The target was uroporphyrin-III C-methyltransferase: MIYIKRIYDKYTPEEGFRVLVERLWPRGISKEKAHIDLWMKDIAPSTELRKWFNHEDEKWEEFVKRYTIELSGNEEIGKLKELVKEHTKVTFVYSARNVEHNSAVALKNIVESIDSHIS

The starting binder was this nanobody, numbered sequentially along its chain: QWQLVESGGGLVQAGGSLRLSCTASGFTISDYLTAWYRQTAGNEREWVAFITNSGFTMYAKSVKGRFTISRDNAKNTVYLQMNSLKPEDTAVYYCATAEGRTTSREDYHWGQGTPVTVSS

All structures and binding changes described here came from a model's predictions for each variant, not from measurements.

The first candidate carried Thr52→Tyr in the binder's CDR2. The starting design could not be placed reliably on the target, so no contacts could be assigned to Thr52. The edit was disfavored by the calculation. The variant's placement was also uncertain, leaving no structural explanation, and the starting design remained the parent.

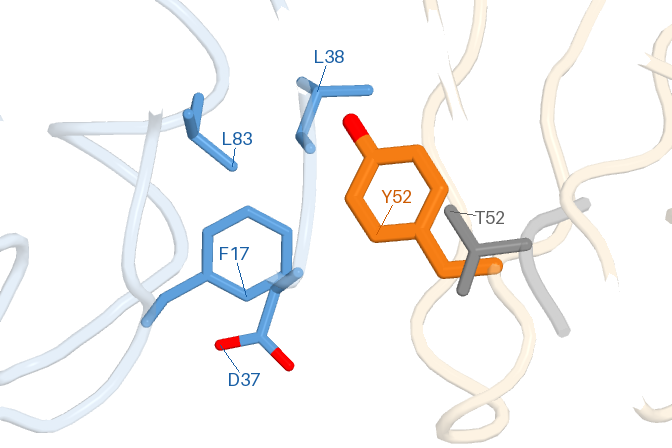
Thr52→Tyr is shown with the old side chain in gray, the new one in orange, and target residues Phe17, Asp37, Leu38 and Leu83 in blue. Dashes in these pictures mark polar contacts in a single prediction; the text follows the consensus of the predictions, so the two can differ.

Arg101→Leu changed a CDR3 residue whose contacts were likewise unknown. The modelled interaction got stronger, and this candidate became the parent. The binder now had a defined position, with the backbone of Leu101 hydrogen bonded to that of target Trp39. Arginine has the same backbone groups, so the benefit may have come indirectly, from removing a long, charged side chain that hindered the loop's approach.

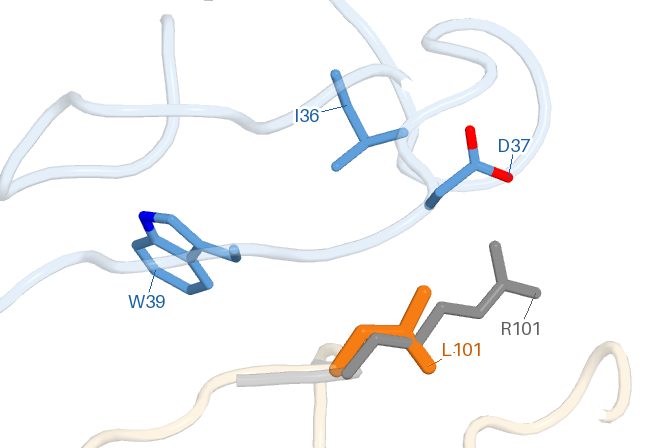
Arg101→Leu is shown with target Ile36, Asp37 and Trp39.

Next door, Gly100→Ile added a side chain where glycine had only grazed target Lys31 and Trp39. This candidate underperformed the parent in silico. No reliable binding mode emerged, perhaps because isoleucine, which branches close to the backbone, restricted the shape of the loop.

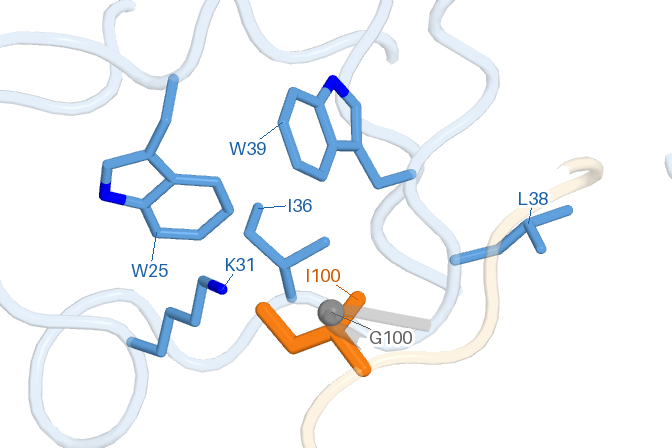
Gly100→Ile appears among target Trp25, Lys31, Ile36, Leu38 and Trp39.

Gly100→Leu replaced the same glycine, at the fringe of target Lys31 and Trp39. Predicted binding was essentially unchanged, and the edit was not kept. Leucine lay against target Trp25, Lys31 and Trp39, while binder Asp31 and Glu99 gained backbone hydrogen bonds to target Lys31. Branching farther from the backbone seemed easier to accommodate, but the added contacts brought no net benefit.

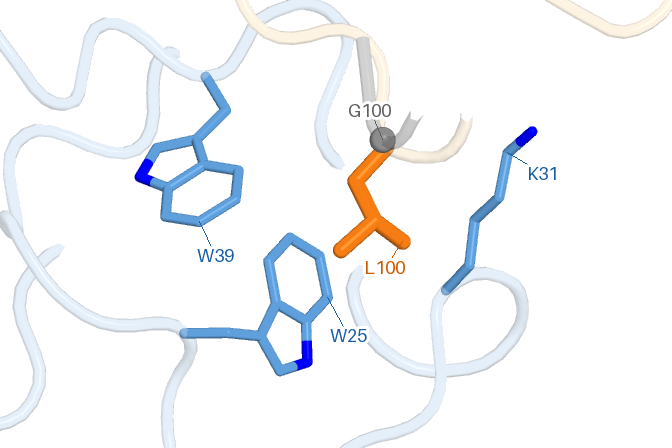
Gly100→Leu is drawn beside target Trp25, Lys31 and Trp39.

Ser104→Asp altered a CDR3 serine that rested against target Lys41 and hydrogen bonded to target Asp42. The edit was expected to reduce affinity sharply. The model could no longer settle the binder on the target. A likely cause was that a hydroxyl able to donate a hydrogen bond to Asp42 had become a carboxylate that would repel it.

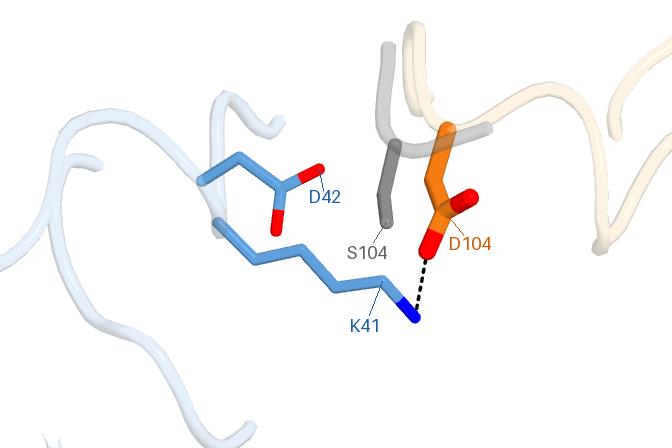
Ser104→Asp is shown with target Lys41 and Asp42.

Thr103→Tyr enlarged a CDR3 residue that touched target Leu38, paired its backbone with that of Trp39 and hydrogen bonded to Glu76. The modelled interaction got weaker. Tyrosine leaned on target Leu38, Glu76 and Lys79 without making those hydrogen bonds. Binder Phe50 and Thr52 gained contact with target Phe17, and Thr52 bonded to target Asp37, but binder Met58 left target Lys79 and binder Ser104 lost its bond to target Asp42. The large ring apparently shifted the whole interface.

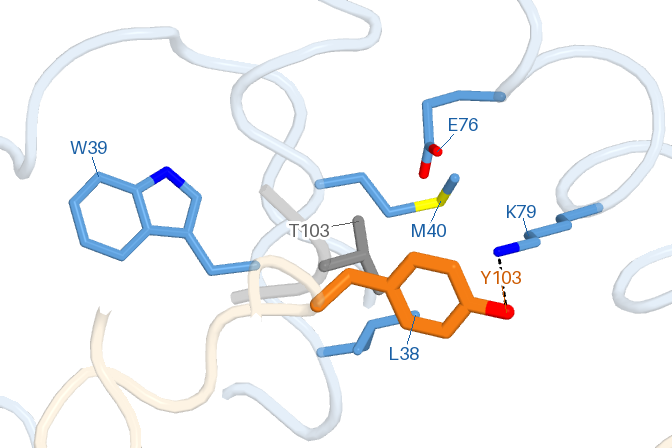
Thr103→Tyr appears with target Leu38, Trp39, Met40, Glu76 and Lys79.

In CDR2, Phe50→Tyr added a hydroxyl to a ring that sat against target Leu38. This was predicted to weaken binding. Tyrosine touched and hydrogen bonded to target Lys79 instead, which suggested that the new polar interaction did not repay the lost hydrophobic contact.

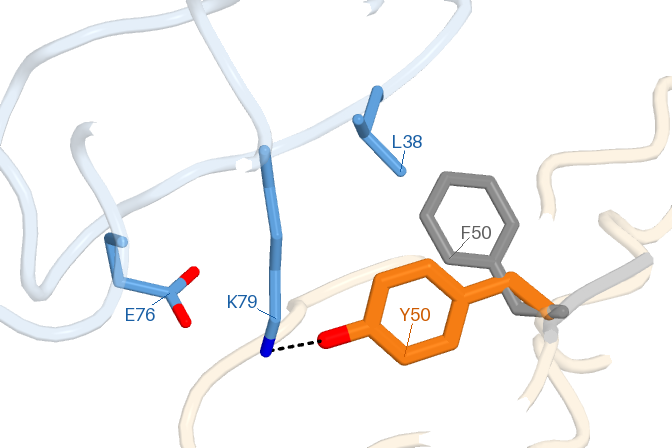
Phe50→Tyr is drawn with target Leu38, Glu76 and Lys79.

Thr102→Asp replaced a CDR3 threonine that lay against target Trp39 and hydrogen bonded to its backbone. The calculation strongly disfavored this candidate. It yielded no dependable complex, possibly because a carboxylate is costly to remove from water and cannot donate a hydrogen bond as a hydroxyl can.

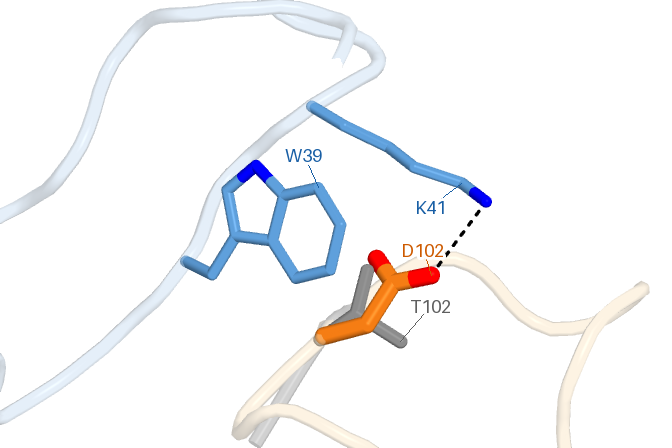
Thr102→Asp is shown beside target Trp39 and Lys41.

Farther along CDR3, Arg105→Tyr changed the residue that formed a salt bridge with target Glu75. Predicted binding became much weaker. The binder's position was left unresolved, and a rigid, neutral ring was presumably a poor substitute for a flexible, positive side chain facing an acid.

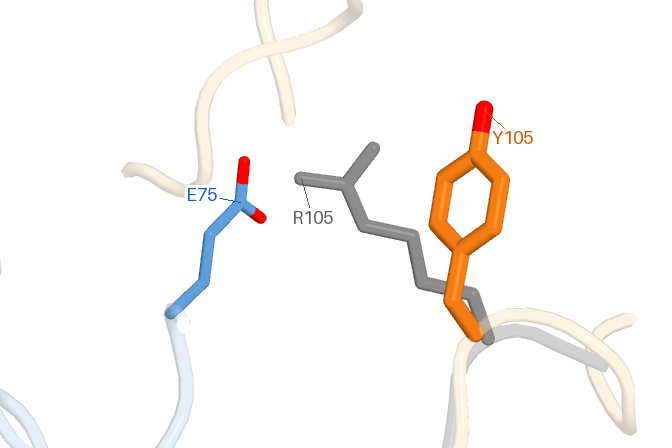
Arg105→Tyr appears with target Glu75.

Thr102→Leu put a purely hydrophobic residue in place of the threonine that touched target Trp39 and bonded to its backbone. It underperformed in silico by a wide margin. No trustworthy arrangement was found. Since leucine is uncharged, the result suggested that this position needed threonine's hydroxyl or compact shape, beyond simple neutrality.

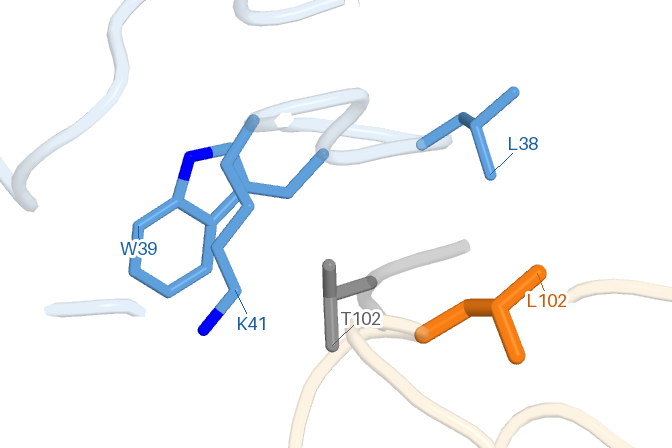
Thr102→Leu is drawn among target Leu38, Trp39 and Lys41.

Arg105→His returned to the salt bridge partner of target Glu75. The edit was expected to reduce affinity. Histidine made no consistent contact with the target, probably because it is shorter than arginine and mostly uncharged at neutral pH, although the penalty was smaller than with tyrosine.

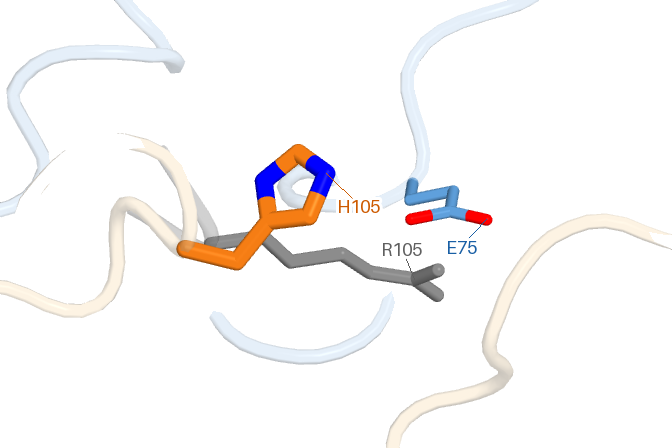
Arg105→His is shown with target Glu75.

Thr102→Glu introduced a longer acid where threonine had contacted target Trp39 and its backbone. The modelled interaction got far weaker. Again the binder could not be located with confidence. Aspartate, leucine and glutamate had fared alike, consistent with a need for a small side chain bearing a hydroxyl.

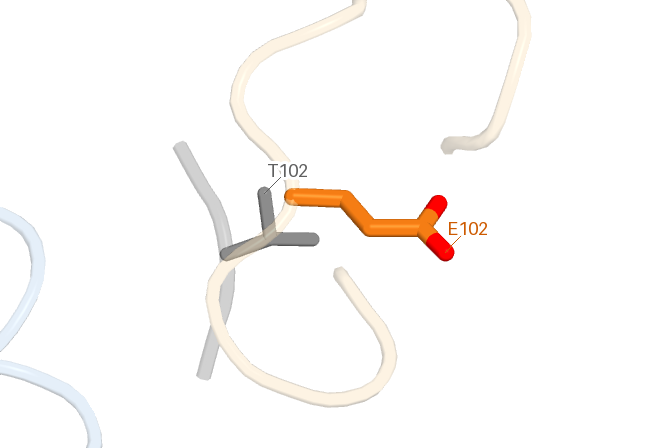
Thr102→Glu is shown with the old binder laid onto the new pose and no target residue close enough to draw.

Phe56→Thr shrank a CDR2 residue whose ring lay against target Phe17 and His87. The calculation favored the edit, and it joined Leu101 in the parent. Threonine kept the contact with Phe17 but not His87, while nearby binder Met58 gave up target Lys79 and reached target Glu86. The smaller residue may have let CDR2 settle more comfortably against the target helix.

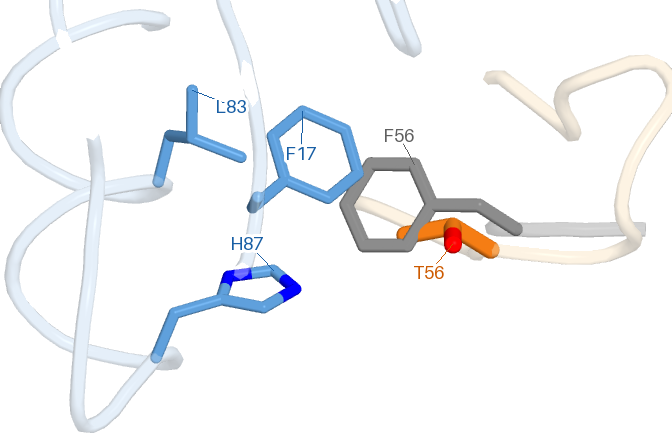
Phe56→Thr appears beside target Phe17, Leu83 and His87.

Leu101→Tyr changed a residue whose contact was a hydrogen bond between its own backbone and that of target Trp39. Relative to the new parent, it was predicted to weaken binding. Tyrosine preserved that bond and also touched target Ile36 and Leu38, so the contacts did not explain the loss.

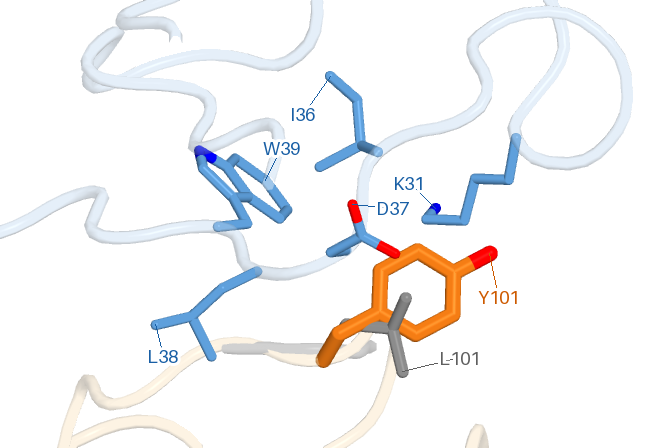
Leu101→Tyr is drawn with target Lys31, Ile36, Asp37, Leu38 and Trp39.

Thr103→Val exchanged a hydroxyl for a methyl group in the residue that touched target Leu38 and hydrogen bonded to Glu76 and the Trp39 backbone. Expected affinity fell steeply. The complex was no longer well defined. Because valine has nearly the same shape as threonine, this comparison pointed to the hydroxyl, and probably its bond to Glu76, as the important feature.

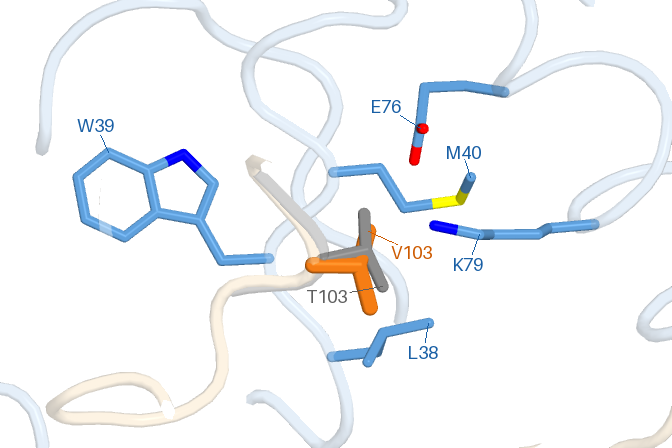
Thr103→Val is shown among target Leu38, Trp39, Met40, Glu76 and Lys79.

Tyr59→Ile altered a CDR2 residue that only brushed target Glu82. The candidate performed about as well as the parent in silico and was not carried forward. Isoleucine made similarly marginal contact with Glu82, suggesting that this side chain contributed little to the interface.

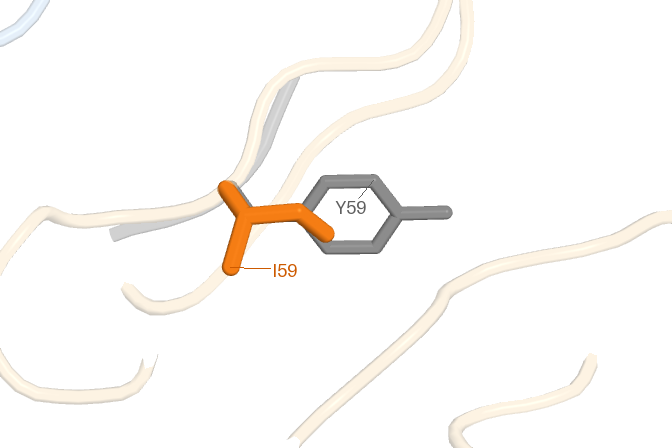
Tyr59→Ile appears with no target residue near enough to draw.

Thr103→Ile placed a larger branched residue at the site that engaged target Leu38, Glu76 and the Trp39 backbone. It was heavily disfavored by the calculation. As with valine, no credible binding mode remained, supporting the inference that branching and hydrophobic bulk could not stand in for the hydroxyl.

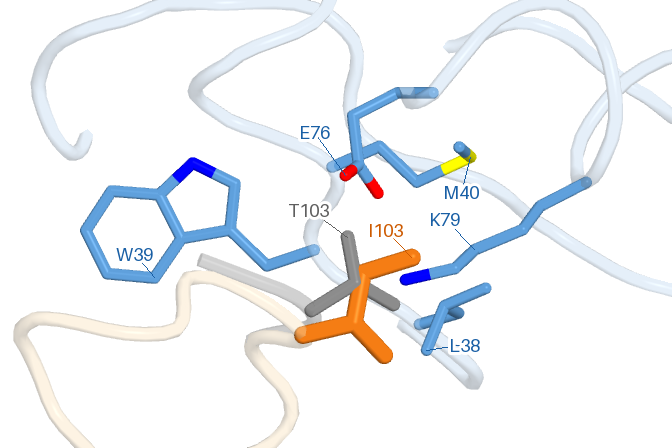
Thr103→Ile is drawn beside target Leu38, Trp39, Met40, Glu76 and Lys79.

Met58→Ile changed a CDR2 residue lying against Glu82, Leu83 and Glu86 on a target helix. The edit was predicted to strengthen binding, and this candidate became the parent. Isoleucine kept the same partners, while binder Thr103 gained a backbone hydrogen bond to target Lys79. A shorter, less flexible side chain may have seated the binder more snugly along the helix.

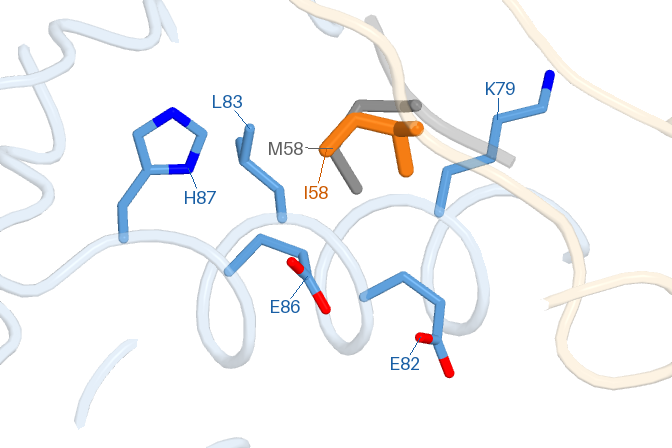
Met58→Ile is shown with target Lys79, Glu82, Leu83, Glu86 and His87.

Thr103→Arg replaced a threonine that now touched target Leu38 and Lys79, hydrogen bonded to Glu76, and made backbone hydrogen bonds with Trp39 and Lys79. The modelled interaction got much weaker. The binder's placement became doubtful. Although arginine could in principle pair with Glu76, it was probably too long for this closely fitted site.

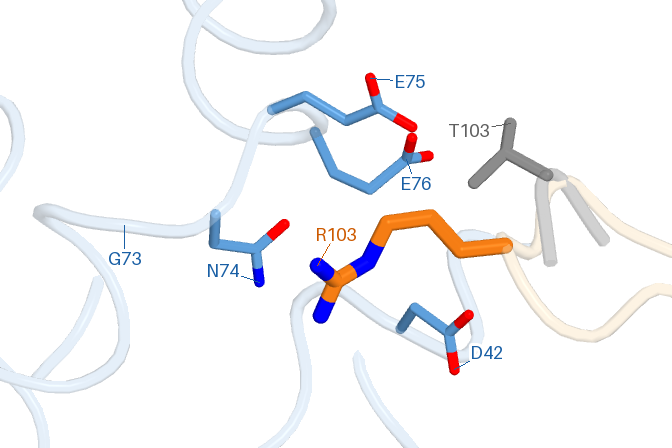
Thr103→Arg appears with the old binder laid onto the new pose, alongside target Asp42, Gly73, Asn74, Glu75 and Glu76.

The best design overall carried Phe56→Thr/Met58→Ile/Arg101→Leu and far outperformed the start in silico, with a confidently predicted interface. Its sequence was: QWQLVESGGGLVQAGGSLRLSCTASGFTISDYLTAWYRQTAGNEREWVAFITNSGTTIYAKSVKGRFTISRDNAKNTVYLQMNSLKPEDTAVYYCATAEGLTTSREDYHWGQGTPVTVSS

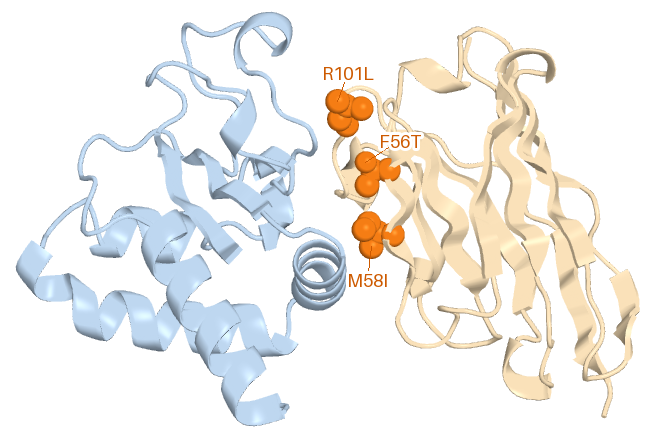
The whole final complex is shown with the target in pale blue, the binder in pale orange and the side chains that differ from the start as orange spheres.

Taken together, the predictions favored a binder whose CDR3 ran along the target loop around Trp39, with binder positions 101 and 103 pairing backbone to backbone with that residue. Small hydroxyl side chains were preferred in the middle of this stretch: Thr102 for the target's Trp39 backbone, Thr103 for its Glu76 and Ser104 for its Asp42. Complementary charges lay beyond them, with binder Arg105 facing target Glu75 and binder Asp107, which was never varied, facing target Lys41. At binder position 101, leucine was favored over both arginine and tyrosine.

In CDR2, the calculation preferred phenylalanine at position 50 against target Leu38, the smaller threonine at 56 against target Phe17, and a compact, hydrophobic isoleucine at 58 against target Glu82, Leu83 and Glu86. The binder's framework completed the modelled interface, though no edit tested it: Tyr37 hydrogen bonded to target Lys79, Trp47 rested against the same lysine, and Lys64 formed salt bridges with target Glu82 and Glu86.

The predictions argued against replacing the small hydroxyl residues at binder positions 102 to 104, putting an acid opposite target Asp42, removing the positive charge at binder position 105, or placing isoleucine at 100. Extra contacts from larger side chains at 100 and 101 earned no predicted gain. What they favored for this target was a closely fitted, hydrogen-bonded CDR3, supported by matching charges and compact side chains at 56 and 58.